# Side-chain changes in a minibinder against Spongiactinospora Ribonuclease N

The target was Ribonuclease N from Spongiactinospora, possibly a single domain of the full protein.

Target sequence: MRIARCLLAVVLTGTPAAADVYGTCAIPRCADAREAADIWRSKGSPAGRGWYRWPDGRYNFSGGRFGNREGQLPPGGRYSEYDVYSRRWGAARDEYRLVIDRGSGRVWFSPDHYDDVHLLATP

The site combined strand residues, including Trp51, Arg53, Tyr59, Phe61 and Arg97, with loops carrying Arg49, Arg69, Trp89, Arg93 and the stretch from Asp112 to Asp115. The binder was a helical minibinder of 63 residues.

Starting sequence: QELVDLLTPEEFDVQYDAFMPEFDRENGGRLAAEVPSMSDEEMQELARRQAPGFPEFLRRHLQ

The predicted pose of the binder on its target:
């Protein structure tokens, strides 16, 4: 019983929590994320996965539909995920992501591939 | 499209980053150099090839 309870506690801690969600964005890259979100919204917050022309002459990537499977964002949103930083068409991607609810215009930013998610903007 | 839906966000990025060089090779190996001169219609056609290409890539590499 003593050993079994310790082992059960270890087993129960083996299921990591879902992404942390913050009600504000107060980290240095938030400004970059806001600028990118404005550009993505000016393109109509497209739902199609792929590469899009960027104003700097490079390209930025939309990952397409974001499922919100862990339920960390408000239910009922029409979420799409996007990259923050432009690059050469087809290049490998970094860890910085936006999620835009295409219905409400709310935007979240993750600096670490969805380990942490910050509310970036409300329309 | 079902296979894509089974990926975690991290798995998606790994697989999509592996897919892009293969897609480029299958399309002449110079897409990054060619895309800046493409029309919007040409980019849409490229996207139409790219969209089914990724699920097909996953089927080949996850079997």

All structures were predicted, and every effect on binding was computed from them rather than measured. Each step was made on the baseline, the best design up to that point.

## Helix 1 and the surroundings of target Trp89

Step 1, D13Y, gave a large predicted loss. Asp13, in binder helix 1, had formed salt bridges with target Arg93 and Arg97 and a hydrogen bond with His113. The variant could not be placed reliably on the target, probably because a bulky, neutral ring cannot replace a small carboxylate between arginines.

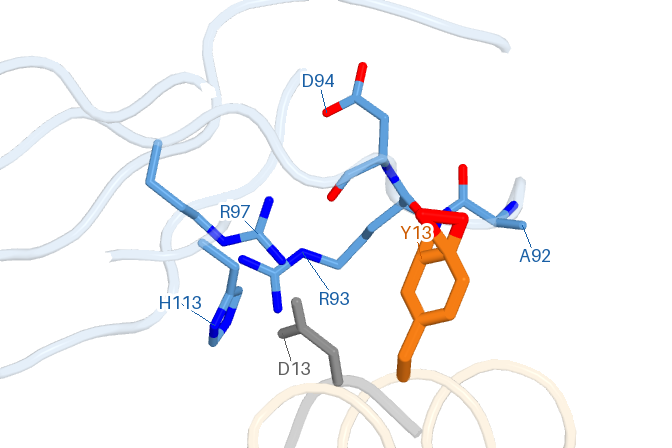
D13Y near target Arg93, Arg97 and His113, with the old side chain gray, the new one orange and target residues blue. Dashes in these pictures mark polar contacts in a single prediction; the text counts only contacts that most of the models share.

Step 2 combined E10D, L31M and L46F and scored far below the baseline. Binder Glu10 had rested against target His113, close to the like charge of Asp115, while Leu31 in helix 2 and Leu46 in helix 3 had touched target Trp89. No dependable binding arrangement emerged. Reshaping the leucines may have spoiled the fit around the indole, but no single change could be blamed.

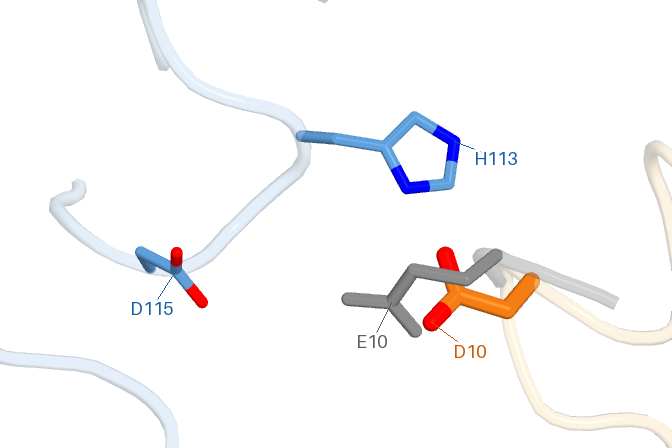
E10D beside target His113 and Asp115.

In step 3, M20L was predicted to weaken binding. Met20 had reached from helix 1 to target Trp89, and with leucine the binder's position became uncertain. Both side chains are hydrophobic, so methionine's length and flexibility probably mattered.

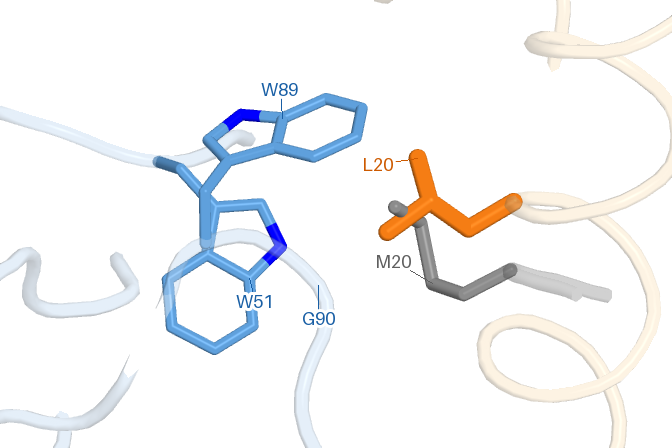
M20L with target Trp51, Trp89 and Gly90.

Step 4 made F23M, V35W and P36K, for a large predicted loss. Binder Phe23 had lain against target Trp89, Val35 against Tyr59 and Trp89, and Pro36 had only grazed Arg53 and Tyr59. The modelled complex was unreliable. Losing an aromatic ring, crowding the valine's space or bringing lysine near an arginine could each have contributed.

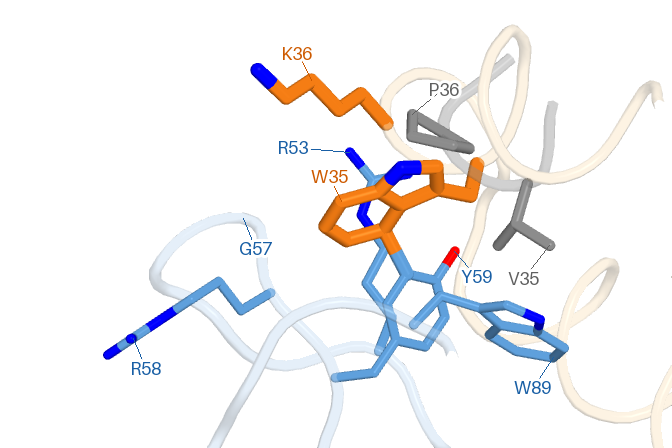
V35W and P36K near target Arg53, Tyr59 and Trp89.

Q1K, L6A and A32I, in step 5, were predicted to be very harmful. Binder Gln1 had no lasting target contact, Leu6 brushed target Arg69, and Ala32 in helix 2 brushed Arg88 and Trp89. Such light contacts did not explain why the variant lacked a well-defined placement.

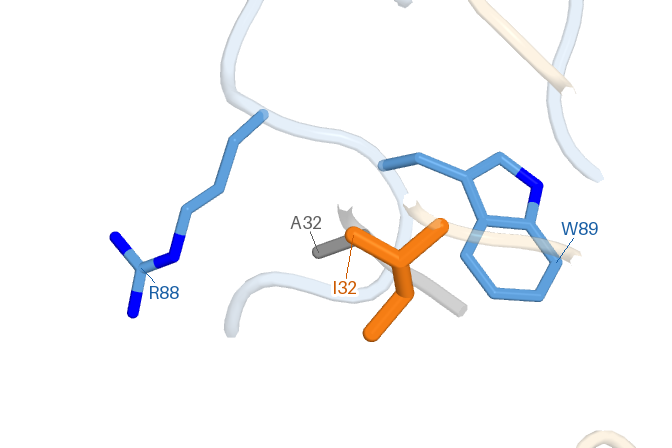
A32I beside target Arg88 and Trp89.

Step 6, L46G, scored far below the baseline. It removed the side chain that helix 3 had held against target Trp89, and the docking became uncertain. Glycine offers no hydrophobic bulk and tends to destabilize helices, so both the interface and the fold may have suffered.

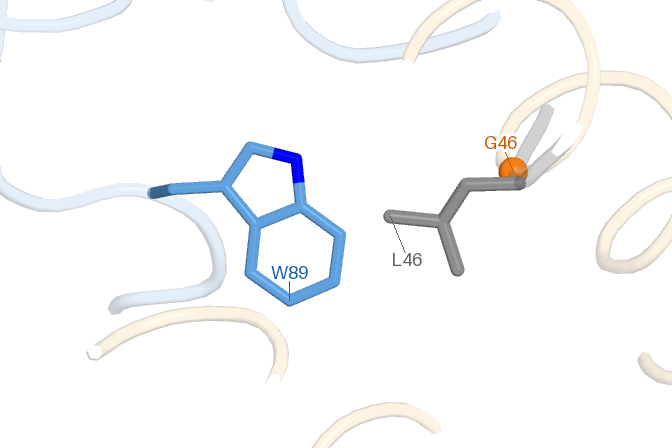
L46G near target Trp89, with the variant laid onto the earlier design's pose.

## The target surface from Gly48 to Gly63

Step 7, A51R, brought a predicted gain and became the baseline. Ala51 in binder helix 3 had made no consistent target contact. Arginine lay against target Gly48 and hydrogen-bonded to the backbone of Arg49, while binder Phe12 picked up contact with target Gly63. A long side chain with hydrogen-bond donors at its tip apparently suited this exposed backbone.

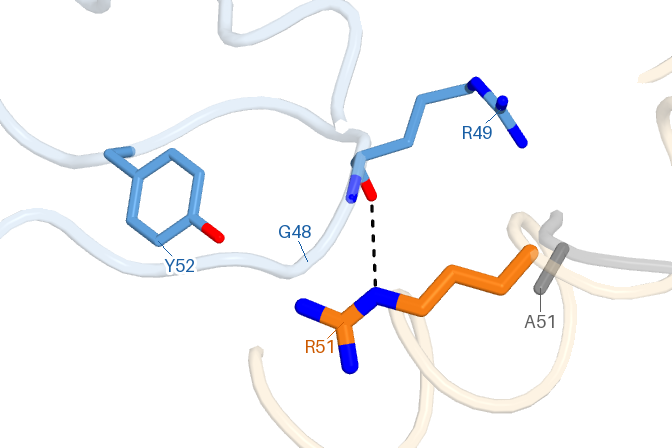
A51R with target Gly48, Arg49 and Tyr52.

Step 8 applied V14R, M38F and R51L and was predicted to weaken binding greatly. Binder Val14 had made no regular target contact, and Met38, in a loop, had a backbone hydrogen bond with target Arg53. No trustworthy complex resulted. Leucine's side chain could not reproduce binder Arg51's hydrogen bond, a plausible cost, though its share was not isolated.

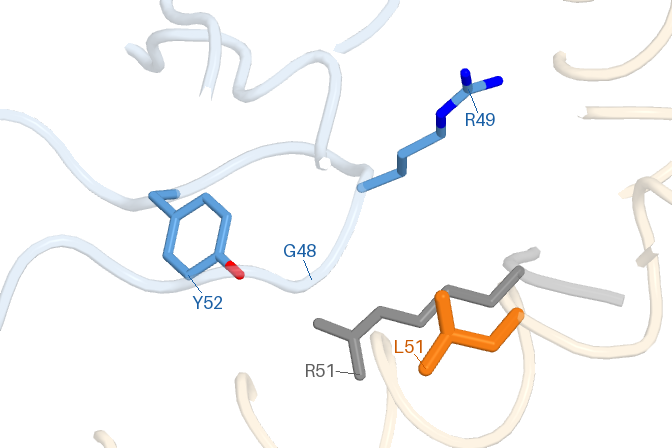
R51L with target Gly48, Arg49 and Tyr52.

F12Y, in step 9, produced a large predicted loss. Tyrosine kept the contacts of binder Phe12 with target Arg49, Phe61 and Gly63, and added a hydrogen bond to the Gly63 backbone. Elsewhere, binder Phe54 met target Arg49, and binder Asp17 lost its salt bridge with Arg93. The hydroxyl may have strained a close fit, but the contacts did not account for so large a drop.

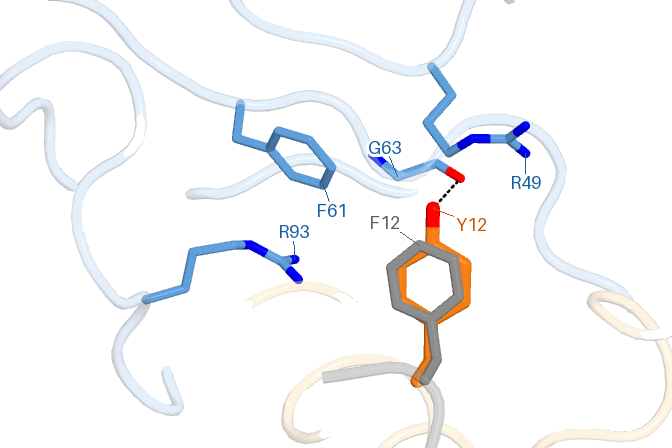
F12Y among target Arg49, Phe61, Gly63 and Arg93.

In step 10, A47N was predicted to strengthen binding and was carried forward with A51R. Ala47 in helix 3 had not engaged the target, whereas asparagine sat against target Gly50 and hydrogen-bonded to the backbone of Trp51. A short amide seemed well matched to this strand, outweighing the lost contact between binder Phe12 and target Gly63.

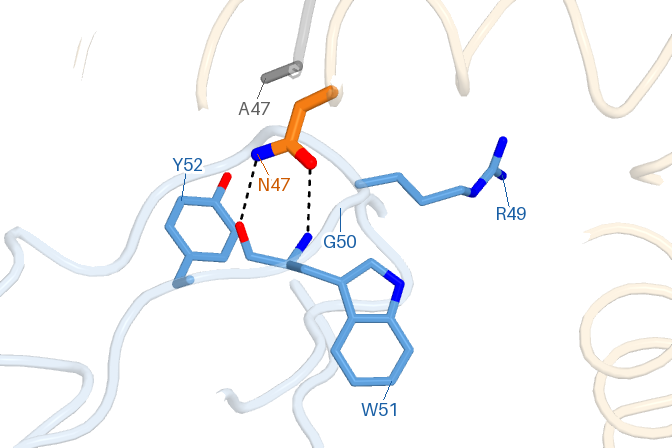
A47N beside target Arg49, Gly50, Trp51 and Tyr52.

## Around target Arg93, Trp89 and Trp51

Step 11 combined D13N, Y16K and V35I and scored far below the baseline. Besides the salt bridges of binder Asp13, the changes affected Tyr16, which had leaned on target Arg49 and Phe61, and Val35, next to Tyr59 and Trp89. The variant found no convincing position. Removing a negative charge and adding a positive one near the target's arginines was a likely cause, though untested separately.

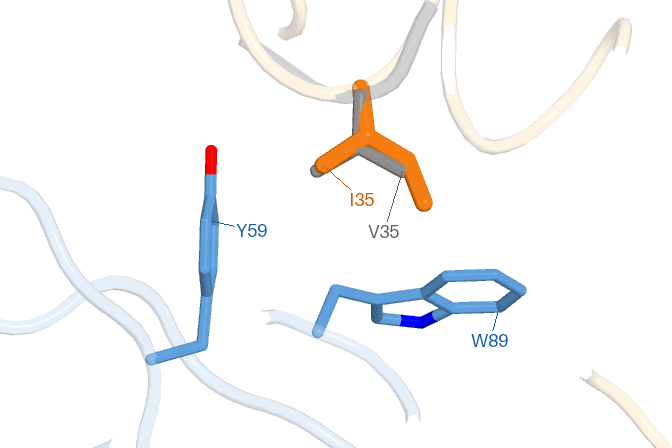
V35I between target Tyr59 and Trp89.

Step 12, L46Y, was also a large predicted loss. Binder Leu46 only skimmed target Trp89 in this baseline, and tyrosine made fuller contact. Binder Arg51 and Phe54 gained interactions with target Arg49, but in helix 1, Glu10 moved away from His113 and Asp115, and Asp17 left Ala92. The ring may have shifted the binder. Together with the glycine and phenylalanine variants, this suggested that a medium-sized side chain fitted best.

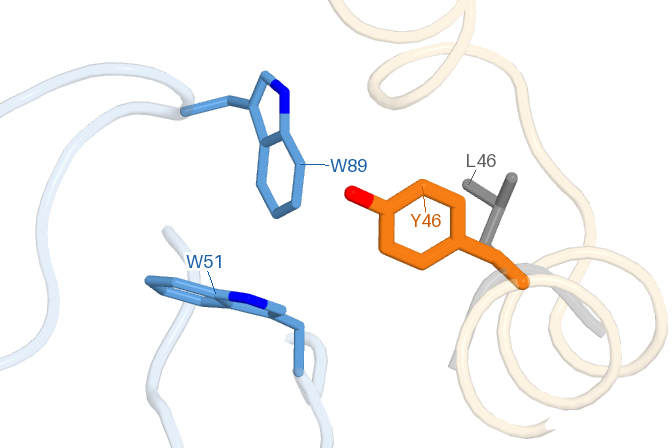
L46Y near target Trp51 and Trp89.

N47D, in step 13, was predicted to be harmful. Aspartate kept neither the contact with target Gly50 nor the hydrogen bond to the Trp51 backbone. Binder Asp17 also lost its hydrogen bond to the Arg93 backbone and Met20 left Gly90, although Val4 met Arg49 and Phe12 regained Gly63. Aspartate resembles asparagine in size but lacks its donor, suggesting that the amide had served a backbone carbonyl.

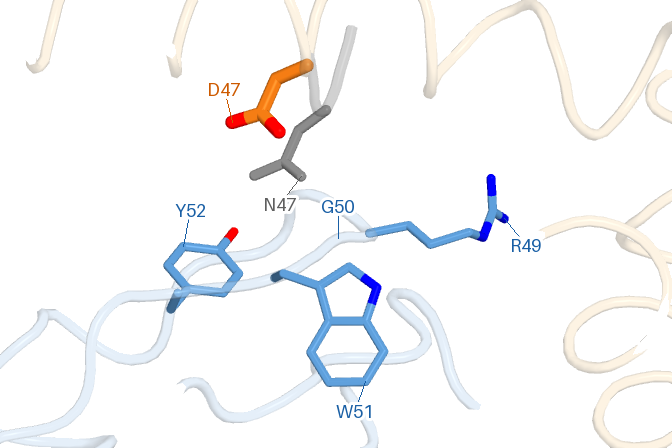
N47D beside target Arg49, Gly50, Trp51 and Tyr52.

## Binder position 10 and other interface edges

Step 14 introduced D5T, E10V and L31A, which scored far below the baseline. In the binder's opening loop, Thr5 kept the backbone hydrogen bond with target Arg69 but lost the aspartate's salt bridge. Val10 still touched target His113, without the repulsion from Asp115, and Ala31 still reached Trp89. The lost charge pair or alanine's smaller surface may have mattered, but the contacts explained the drop only partly.

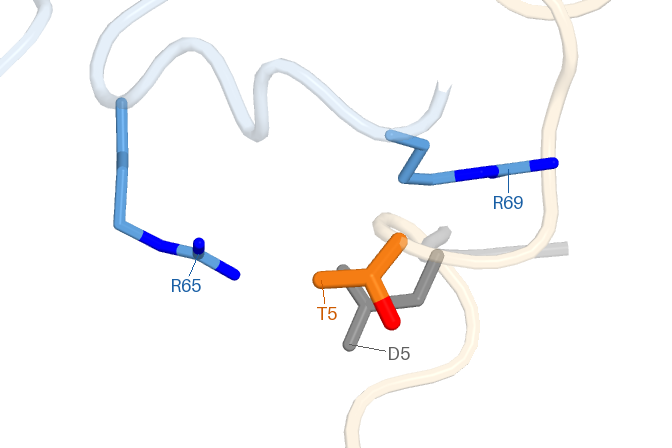
D5T near target Arg65 and Arg69.

Step 15, with E10D, F12M and R51K, was predicted to weaken binding severely, and its docking was unresolved. Binder position 10 stayed acidic near target Asp115. Position 12 lost the ring that had contacted target Arg49, Phe61 and Arg93, and position 51 lost the guanidinium beside Gly48 and Arg49. Lysine preserves charge but not hydrogen-bond geometry, though the changes could not be judged individually.

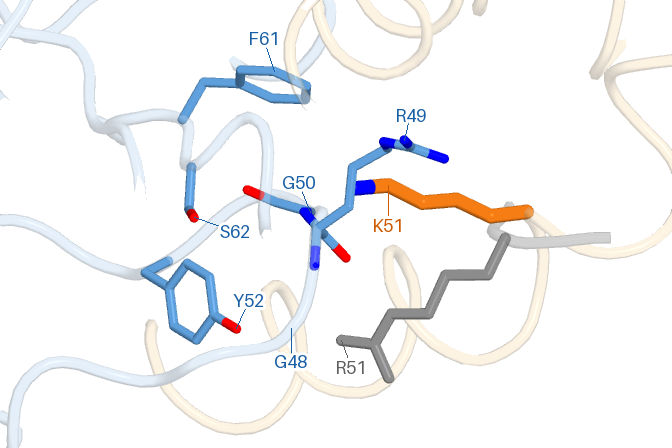
R51K near target Gly48, Arg49 and Gly50, with the variant laid onto the earlier design's pose.

Step 16 made E10R, M43L and P52V, a predicted gain that became the baseline. Binder Arg10 kept the contact with target His113, hydrogen-bonded to the Asp112 backbone and formed a salt bridge with Asp115, where glutamate had faced a like charge. In helix 3, Met43 had touched target Tyr59, and Leu43 touched Arg53 instead. Neither proline nor valine at binder position 52 engaged the target, though valine may suit a helix better. Binder Met20 lost contact with target Gly90. Charge reversal was the most evident explanation, but the gain belonged to the changes together.

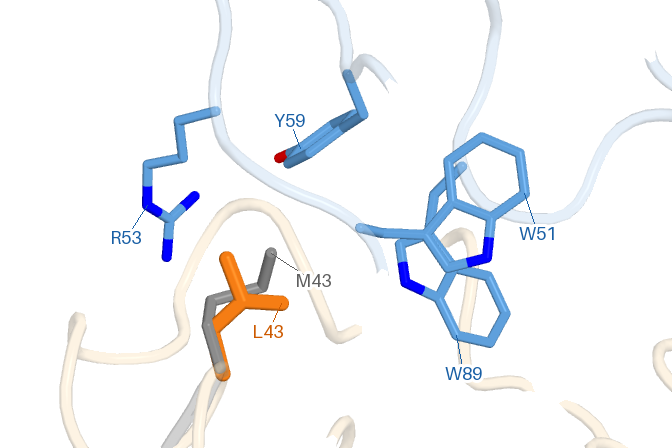
M43L among target Trp51, Arg53, Tyr59 and Trp89.

## The complete interface

The best design carried E10R, M43L, A47N, A51R and P52V. It scored far above the starting design, and its interface was predicted with confidence.

Final sequence: QELVDLLTPREFDVQYDAFMPEFDRENGGRLAAEVPSMSDEELQELNRRQRVGFPEFLRRHLQ

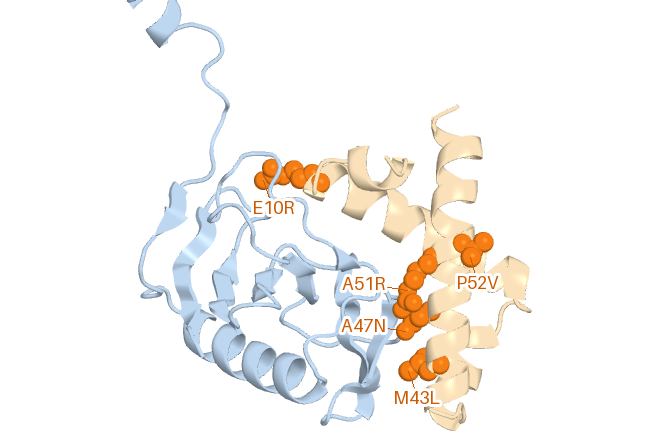
The final complex, with the target pale blue, the binder pale orange and side chains that differ from the start as orange spheres.

The predictions favored complementary charges: binder Asp13 against target Arg93 and Arg97, and, with less direct evidence, Arg10 against Asp115. Binder Asp40 paired with target Arg53 but was never varied. Around target Trp89 they favored a hydrophobic cluster of Met20, Phe23, Leu31, Val35 and Leu46, with positions 20 and 46 tested individually. Beside target Arg49 and Phe61 they favored the rings of Phe12 and Tyr16.

The clearest predicted gains came from hydrogen bonds to the target backbone: a neutral amide at binder position 47 for Trp51, and a long arginine at position 51 for Arg49. The predictions argued against tyrosine at binder positions 12 or 13, leucine at 20, glycine or tyrosine at 46, and aspartate at 47. An added contact alone was no guarantee, since F12Y and L46Y each made one and still scored far lower.